# Designing an antibody Fv against a helix-turn-helix transcriptional regulator

Target, a helix-turn-helix transcriptional regulator from Eubacteriales (residues unprefixed): MNVGQVIREKRLAKNMTQQELADRVQITQSMLCQIERGSKIPTILLAWEIAKVLDFELNDYVSEKS

Starting Fv (H: heavy, L: light, each numbered sequentially): VH: EVQLVESGGGLMRPGGSLKLSCAASGFTFSDYLMSWVRQTPEKRLEWVAYILPDEDTTYYADTEKGRFTISRDNAKNTLYLQLSSLKIEDTAMYYCVREDTDTDETDYWGQGTSVTVSS VL: DIKMTQSPSSMYASLGERVTFTCKASQDIIKILSWFQQRPGKSPKTLIYRASKLEDGVPSRFSGSGSGQDYSLTISSLEYEDMGVYFCLQTYNIHDTFGGGTKLELK

Folding the sequences together gives this model.
């Protein structure tokens, strides 16, 4: 499971909309959609900001990229 | 009331071109991912393309091999699909489809516009 | 691409019968799966999203379940208006894929 797929799973588990998460980390909904669907890889800083909002540890999932 | 109305289908020869349109109403069009999905004569559903709300980010199924172009005009609440280099296997009912990416719901389908490609 | 395999391809069932359709994904799609009904001569209509959430206006006899790669749609008591073809769809990755459909016919 890549980082975008983890982000999507964690966001849905919190019943959070893409727009809501995108606003919190100051990106567009379209950018978040691309990240979640795996067409863009977020920067390490952005991934860390998303992980903080969604309350998970980024290090647990970095090695699961496939 | 959400409405999606497709138009522009027709009977074409192989190698021809058509531009399909989908007029959207009853919702904030610019908030939604919009897709084209087609149904073959064998009744199989095939995703063709989608376009994100930004009007710039597009994705296509591998089967059309660059022959189709999806676009949207958020100011006109209209989705488009340019079909080029048509083949007999492109014969299908073409549907305009709305996706709510916030809920991961594919929630509204138009009534379709028919494209028939025959020699 | 994620392959979606529906089974059975068709079935016959009687009114009042409980019927179940299955959809198998070639990888984990974390419940990002929708079910659609297509009645004869109509466009598809959404029944279920996110594997188990019922679309507004859909009768409560429809339910969805599953996780990982394995998903199912159940009609608790078949009515004759339920005739048609049922499709699953994954929108998990950038390439959406549909299952091949299950045709439901009355005996």
């Amino acid at each position: 499971m890549n980082v975008g797929q983890v982000i999507r799973e964690k966001r849905l588990a919190k019943n959070m909309t893409q727009q809501e998460l995108a606003d919190r980390v100051q990106i567009t909904q379209s950018m978040l959609c691309q990240i979640e669907r795996g067409s863009k890889i977020p920067t390490i800083l952005l991934a860390w900001e998303i992980a903080k909002v969604l309350d998970f540890e980024l290090n647990d999932y970095v090695s699961e990229k496939s | 009331e959400v409405q999606l109305v497709e138009s522009g289908g027709g009977l074409m020869r192989p190698g021809g071109s058509l531009k399909l349109s989908c007029a959207a109403s009853g919702f904030t069009f610019s908030d939604y991912l919009m897709s084209w999905v087609r149904q073959t004569p064998e009744k199989r559903l095939e995703w063709v393309a989608y376009i994100l709300p930004d009007e710039d980010t597009t994705y296509y199924a591998d089967t059309e091999k660059g022959r189709f172009t999806i676009s949207r005009d958020n100011a006109k609440n209209t989705l488009y699909l340019q079909l080029s280099s048509l083949k007999i296997e492109d014969t299908a009912m073409y549907y305009c489809v709305r996706e709510d990416t916030d809920t991961d719901e594919t929630d509204y389908w138009g009534q379709g516009t028919s494209v028939t490609v025959s020699s | 691409d994620i392959k979606m395999t529906q089974s059975p391809s068709s079935m016959y069932a009687s009114l009042g019968e409980r019927v179940t359709f299955t959809c198998k994904a070639s990888q984990d799609i974390i419940k990002i799966l929708s079910w659609f009904q297509q009645r004869p001569g109509k466009s598809p209509k959404t029944l279920i999203y996110r594997a188990s959430k019922l679309e507004d206006g859909v009768p409560s006899r429809f339910s969805g379940s599953g996780s990982g790669q394995d998903y199912s749609l159940t009609i608790s008591s078949l009515e004759y208006e339920d005739m048609g073809v049922y499709f699953c769809l994954q929108t998990y990755n950038i390439h959406d894929t549909f299952g091949g459909g299950t045709k439901l016919e009355l005996k």

All structures and binding effects described here are predicted by computation, not measured in a laboratory.

1. What does L:R50K do in CDR-L2? Prediction: The mutant ranks worse than the start. The arginine rests against target L12, whereas the lysine mutant cannot be placed reliably on the target. Both residues are positive, so arginine's reach or flat tip probably matters beyond its charge.

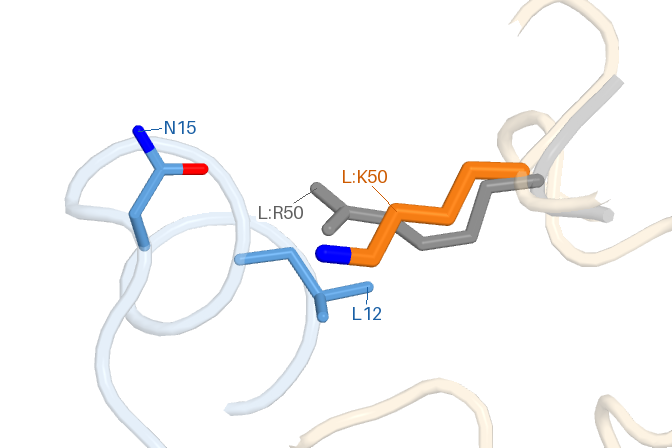
L:R50K near target L12 and N15, with the old side chain gray, the new one orange and target residues blue. In every panel, a dashed line is a polar contact in that particular model; the discussion ignores those that don't recur across predictions.

2. How do H:L33P in CDR-H1 and L:I94V in CDR-L3 fare? Prediction: Together they are damaging. H:L33 only grazes C33 and R37, while L:I94 lies against R37 and S39. The mutant's binding geometry is uncertain. Proline may distort the loop, but neither mutation is tested alone.

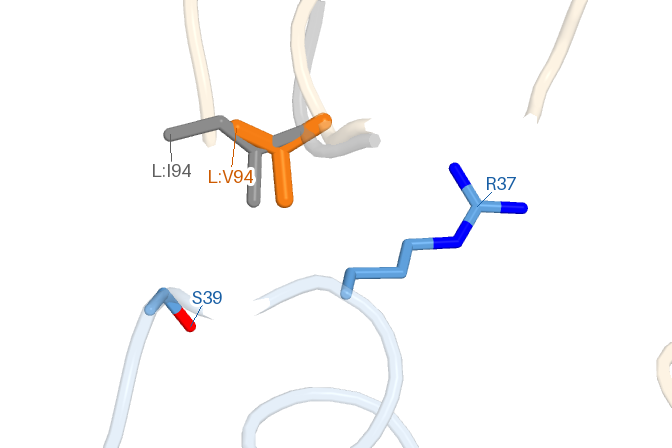
L:I94V near target R37 and S39, with the mutant laid onto the earlier design's pose.

3. What follows from L:Y92V and L:I94T in CDR-L3? Prediction: This mutant ranks better and becomes the running best. Valine gives up tyrosine's hydrogen bond to Q5 but still touches it and keeps the backbone hydrogen bond to R8. Threonine preserves contact with R37 and S39, and L:I30 now reaches M1 and Q5. The smaller side chains may let the light chain settle closer.

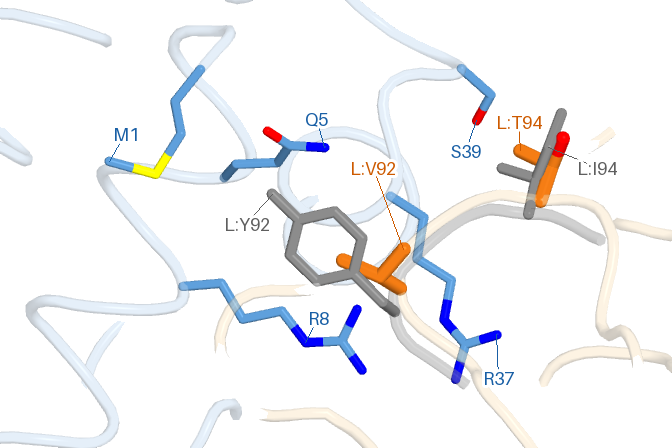
L:Y92V and L:I94T with target M1, Q5, R8, R37 and S39.

4. What happens with L:I32S in CDR-L1 and L:T91E in CDR-L3? Prediction: The pair ranks far worse. In the running best, L:I32 leans on R8 and the L:T91 backbone hydrogen-bonds to it. No dependable arrangement emerges for the mutant. Serine offers less surface and glutamate may crowd the site, though either explanation is a guess.

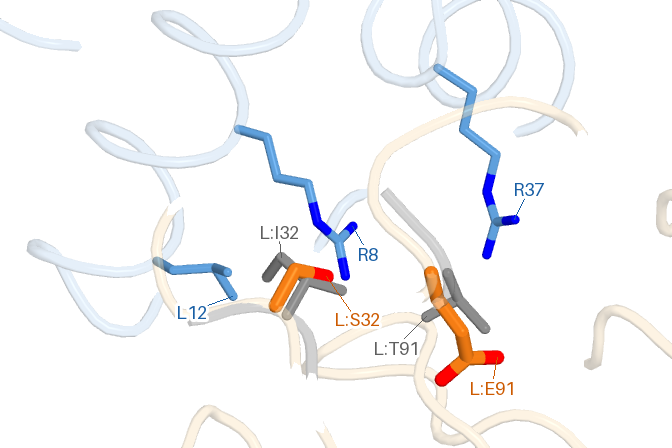
L:T91E and L:I32S with target R8, L12 and R37.

5. How does CDR-H2 respond to H:Y50K and H:T57N? Prediction: The mutant ranks lower. Tyrosine lies along R37 and hydrogen-bonds to it; lysine instead puts a positive charge beside that arginine, and the L:D96 salt bridge to R37 disappears. Asparagine keeps the Q34 contact and adds a hydrogen bond to S30, so charge repulsion seems the likelier cause.

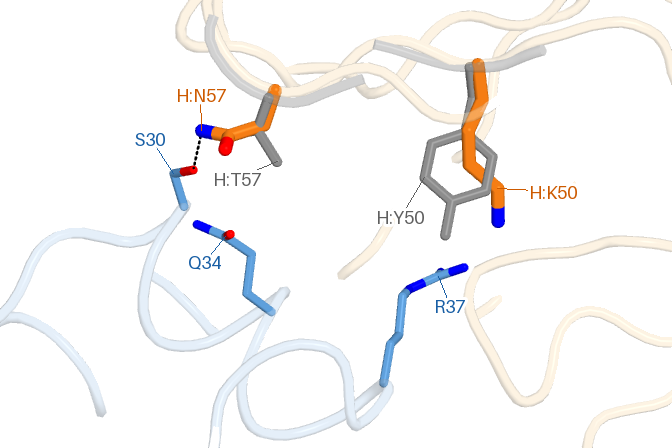
H:T57N and H:Y50K with target S30, Q34 and R37.

6. What comes of H:D104W in CDR-H3 with L:I32E? Prediction: The combination is tolerated, ranking about level, and the running best stays. Tryptophan trades aspartate's R8 salt bridge and L12 contact for packing against R8, E36 and R37. L:E32 touches R8, as isoleucine does, and adds a salt bridge that may compensate. Backbone hydrogen bonds to R8 shift from CDR-L3 to CDR-H3.

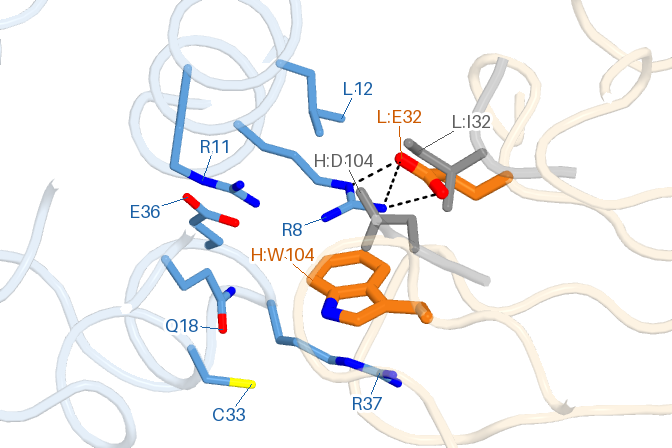
H:D104W and L:I32E with target residues including R8, R11, E36 and R37.

7. What about H:D104G with L:V92F? Prediction: This mutant ranks worse. Glycine loses the R8 salt bridge and the L12 contact, and this time no new acid steps in. Phenylalanine keeps valine's contacts with Q5 and R8, but L:I30 leaves Q5. Either the missing charge or the added bulk could be responsible.

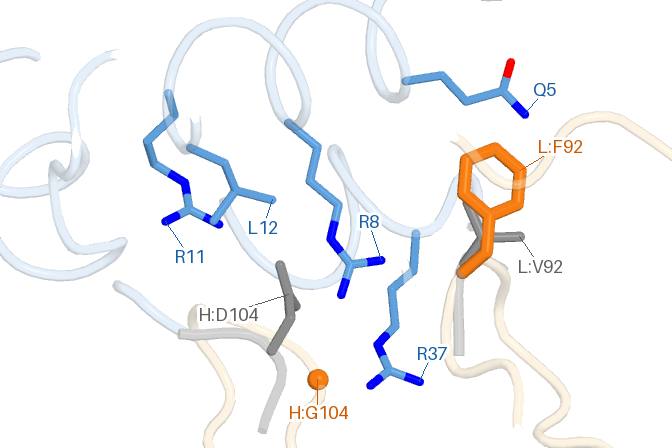
L:V92F and H:D104G with target Q5, R8, R11, L12 and R37.

8. What does L:N93G do in CDR-L3? Prediction: It is advantageous, giving a new running best. Asparagine hardly meets R37, whereas glycine hydrogen-bonds to it through the backbone, and neighboring L:T94 now bonds to R37's main chain. H:Y59 gains a hydrogen bond to Q34, although H:Y50 loses its bond to R37. Glycine's flexibility plausibly lets the loop fit around the arginine.

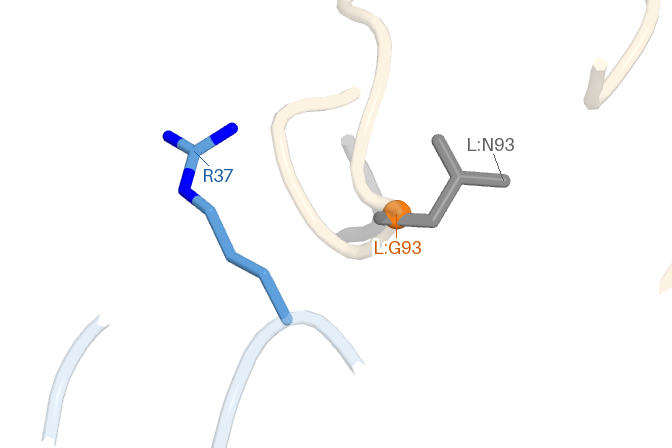
L:N93G beside target R37.

9. How do H:L52I in CDR-H2 and L:T91G fare? Prediction: They rank far lower. Leucine covers S30, C33 and Q34; isoleucine, branching nearer the backbone, misses C33. L:G91 keeps the backbone bond to R8 and adds one to R37, but L:T94 loses hydrogen bonds to S39 and the R37 backbone. These modest shifts do not fully explain the large drop.

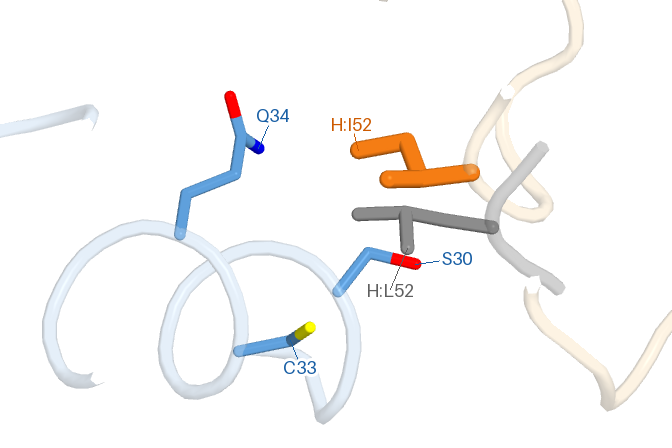
H:L52I with target S30, C33 and Q34.

10. What follows from H:T103Q and H:D107T in CDR-H3? Prediction: The mutant ranks higher and takes over as the running best. Neither original residue holds a steady target contact. The longer glutamine reaches T17, while H:T107 stays clear of the target. Nearby, H:D102 gains hydrogen bonds to R11 and the backbone of Q18 and Q19. The loop appears better seated, but the credit belongs to the pair.

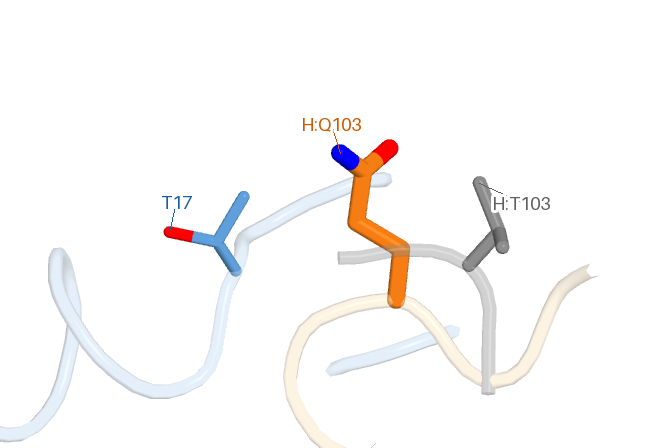
H:T103Q beside target T17.

11. How does CDR-H2 take H:L52F and H:P53G? Prediction: The pair is damaging. Leucine sits against S30 and C33, while the larger phenylalanine meets C33, Q34, R37 and S39. Proline has no lasting target contact, and glycine only brushes S30. H:D54 and H:T57 switch their hydrogen bonds from S30 to Q34, suggesting that a bulkier, looser loop slides out of position.

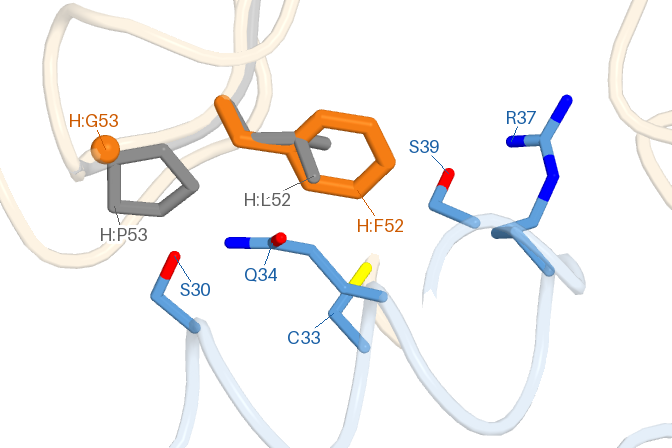
H:L52F and H:P53G with target S30, C33, Q34, R37 and S39, the old binder laid onto the new pose.

12. What happens with H:L52S and, in CDR-L1, L:Q27S? Prediction: This mutant ranks far worse. Small, polar H:S52 loses C33 and scarcely reaches S30. Hydrogen bonds from H:T57 to S30 and from H:D102 to the Q18 and Q19 backbone also go. L:Q27 gives up only a faint touch on Q5, so the lost leucine is the more plausible cause.

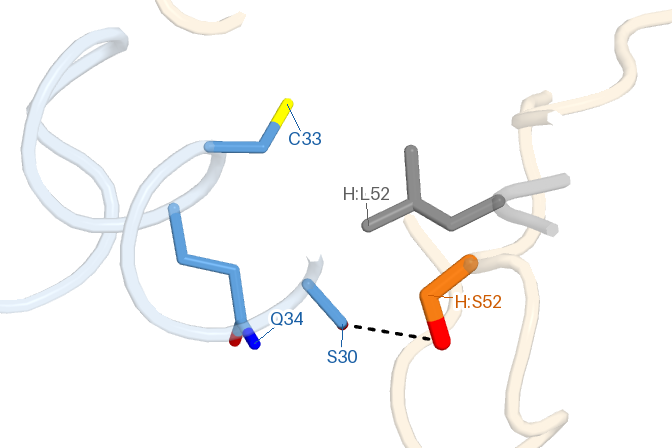
H:L52S with target S30, C33 and Q34.

13. What does L:I30L do in CDR-L1? Prediction: It ranks far below the running best. Isoleucine spans M1, Q5, R8 and E9; leucine retains only M1 and Q5. The H:D104 salt bridge to R11 and the H:T57 hydrogen bond to S30 also vanish. As the two residues are isomers, branching probably determines the fit against this helix.

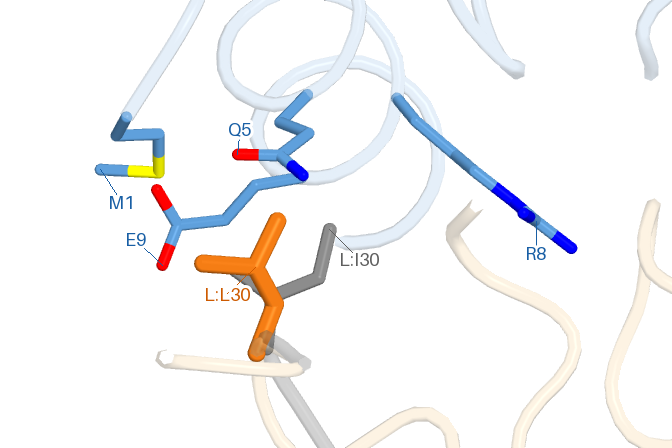
L:I30L with target M1, Q5, R8 and E9.

14. What comes of L:R50M with L:G93E? Prediction: The combination is strongly damaging. Methionine still touches L12 and glutamate keeps the backbone bond to R37, so local contacts explain little. Farther away, side-chain hydrogen bonds from H:D54 and H:T57 to S30, and from H:T101 to Q18, are lost. Giving up arginine's shape or glycine's flexibility may shift the whole Fv.

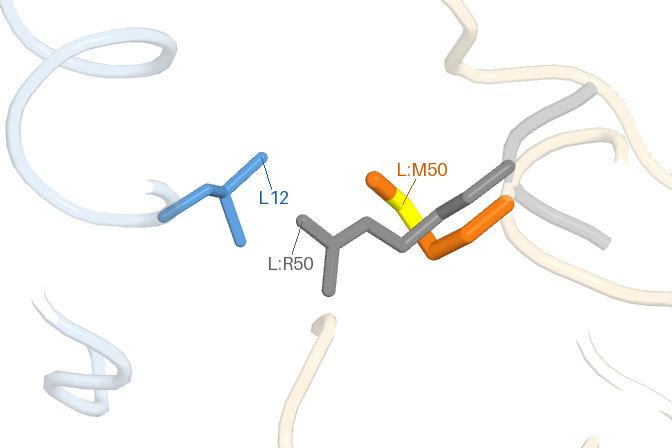
L:R50M beside target L12.

15. How do H:D104T and L:I30P fare? Prediction: They rank far worse. Neutral threonine forfeits aspartate's salt bridges to R8 and R11 and its L12 contact. Proline touches only M1, leaving Q5, R8 and E9. Both mutations loosen the modelled grip on the same helix, and a new H:D102 salt bridge to R11 apparently cannot compensate.

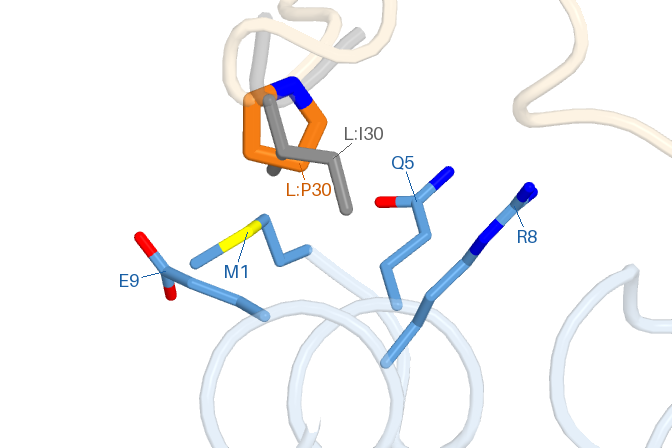
L:I30P with target M1, Q5, R8 and E9.

The best design overall is mutant 10, carrying L:Y92V, L:I94T, L:N93G, H:T103Q and H:D107T. It ranks far better than the start, and its interface is predicted with confidence.

Final sequence: VH: EVQLVESGGGLMRPGGSLKLSCAASGFTFSDYLMSWVRQTPEKRLEWVAYILPDEDTTYYADTEKGRFTISRDNAKNTLYLQLSSLKIEDTAMYYCVREDTDQDETTYWGQGTSVTVSS VL: DIKMTQSPSSMYASLGERVTFTCKASQDIIKILSWFQQRPGKSPKTLIYRASKLEDGVPSRFSGSGSGQDYSLTISSLEYEDMGVYFCLQTVGTHDTFGGGTKLELK

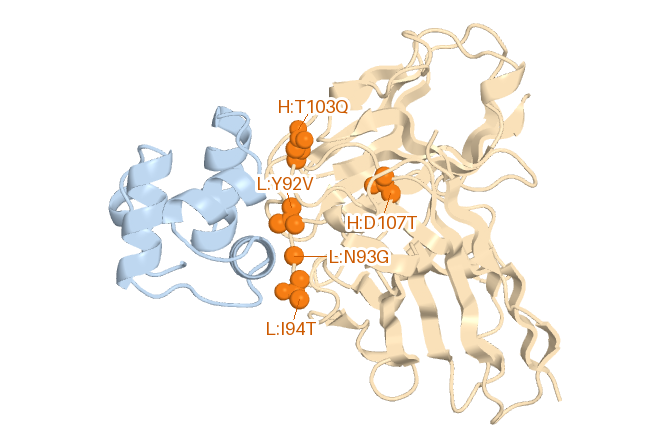
The final complex, with the target pale blue, the binder pale orange and side chains that differ from the start as orange spheres.

The predictions favor a binder that surrounds the target's arginines with acids and hydrogen-bond partners. R37 takes H:E99, L:D96 and the ring of H:Y50, along with the backbone of a compact CDR-L3 bearing L:V92, L:G93 and L:T94. R8 and R11 pair with H:D104, whose replacement is tolerated only in the mutant combining tryptophan there with an acid at L:32. Polar H:T101, H:D102 and H:Q103 suit the stretch from T17 to Q19, while H:D54, H:T57 and H:Y59 supply hydrogen bonds to S30, Q34 and S39.

Elsewhere, the predictions favor particular shapes: isoleucine at L:30 along the first helix, arginine at L:50 against L12, and leucine at H:52 over S30 and C33. They argue against positive charge beside R37, removing an acid near R8 without compensation, and even conservative swaps at L:30 or L:50. Replacing H:L52 or L:T91 also looks unfavorable, although that evidence comes only from paired mutations.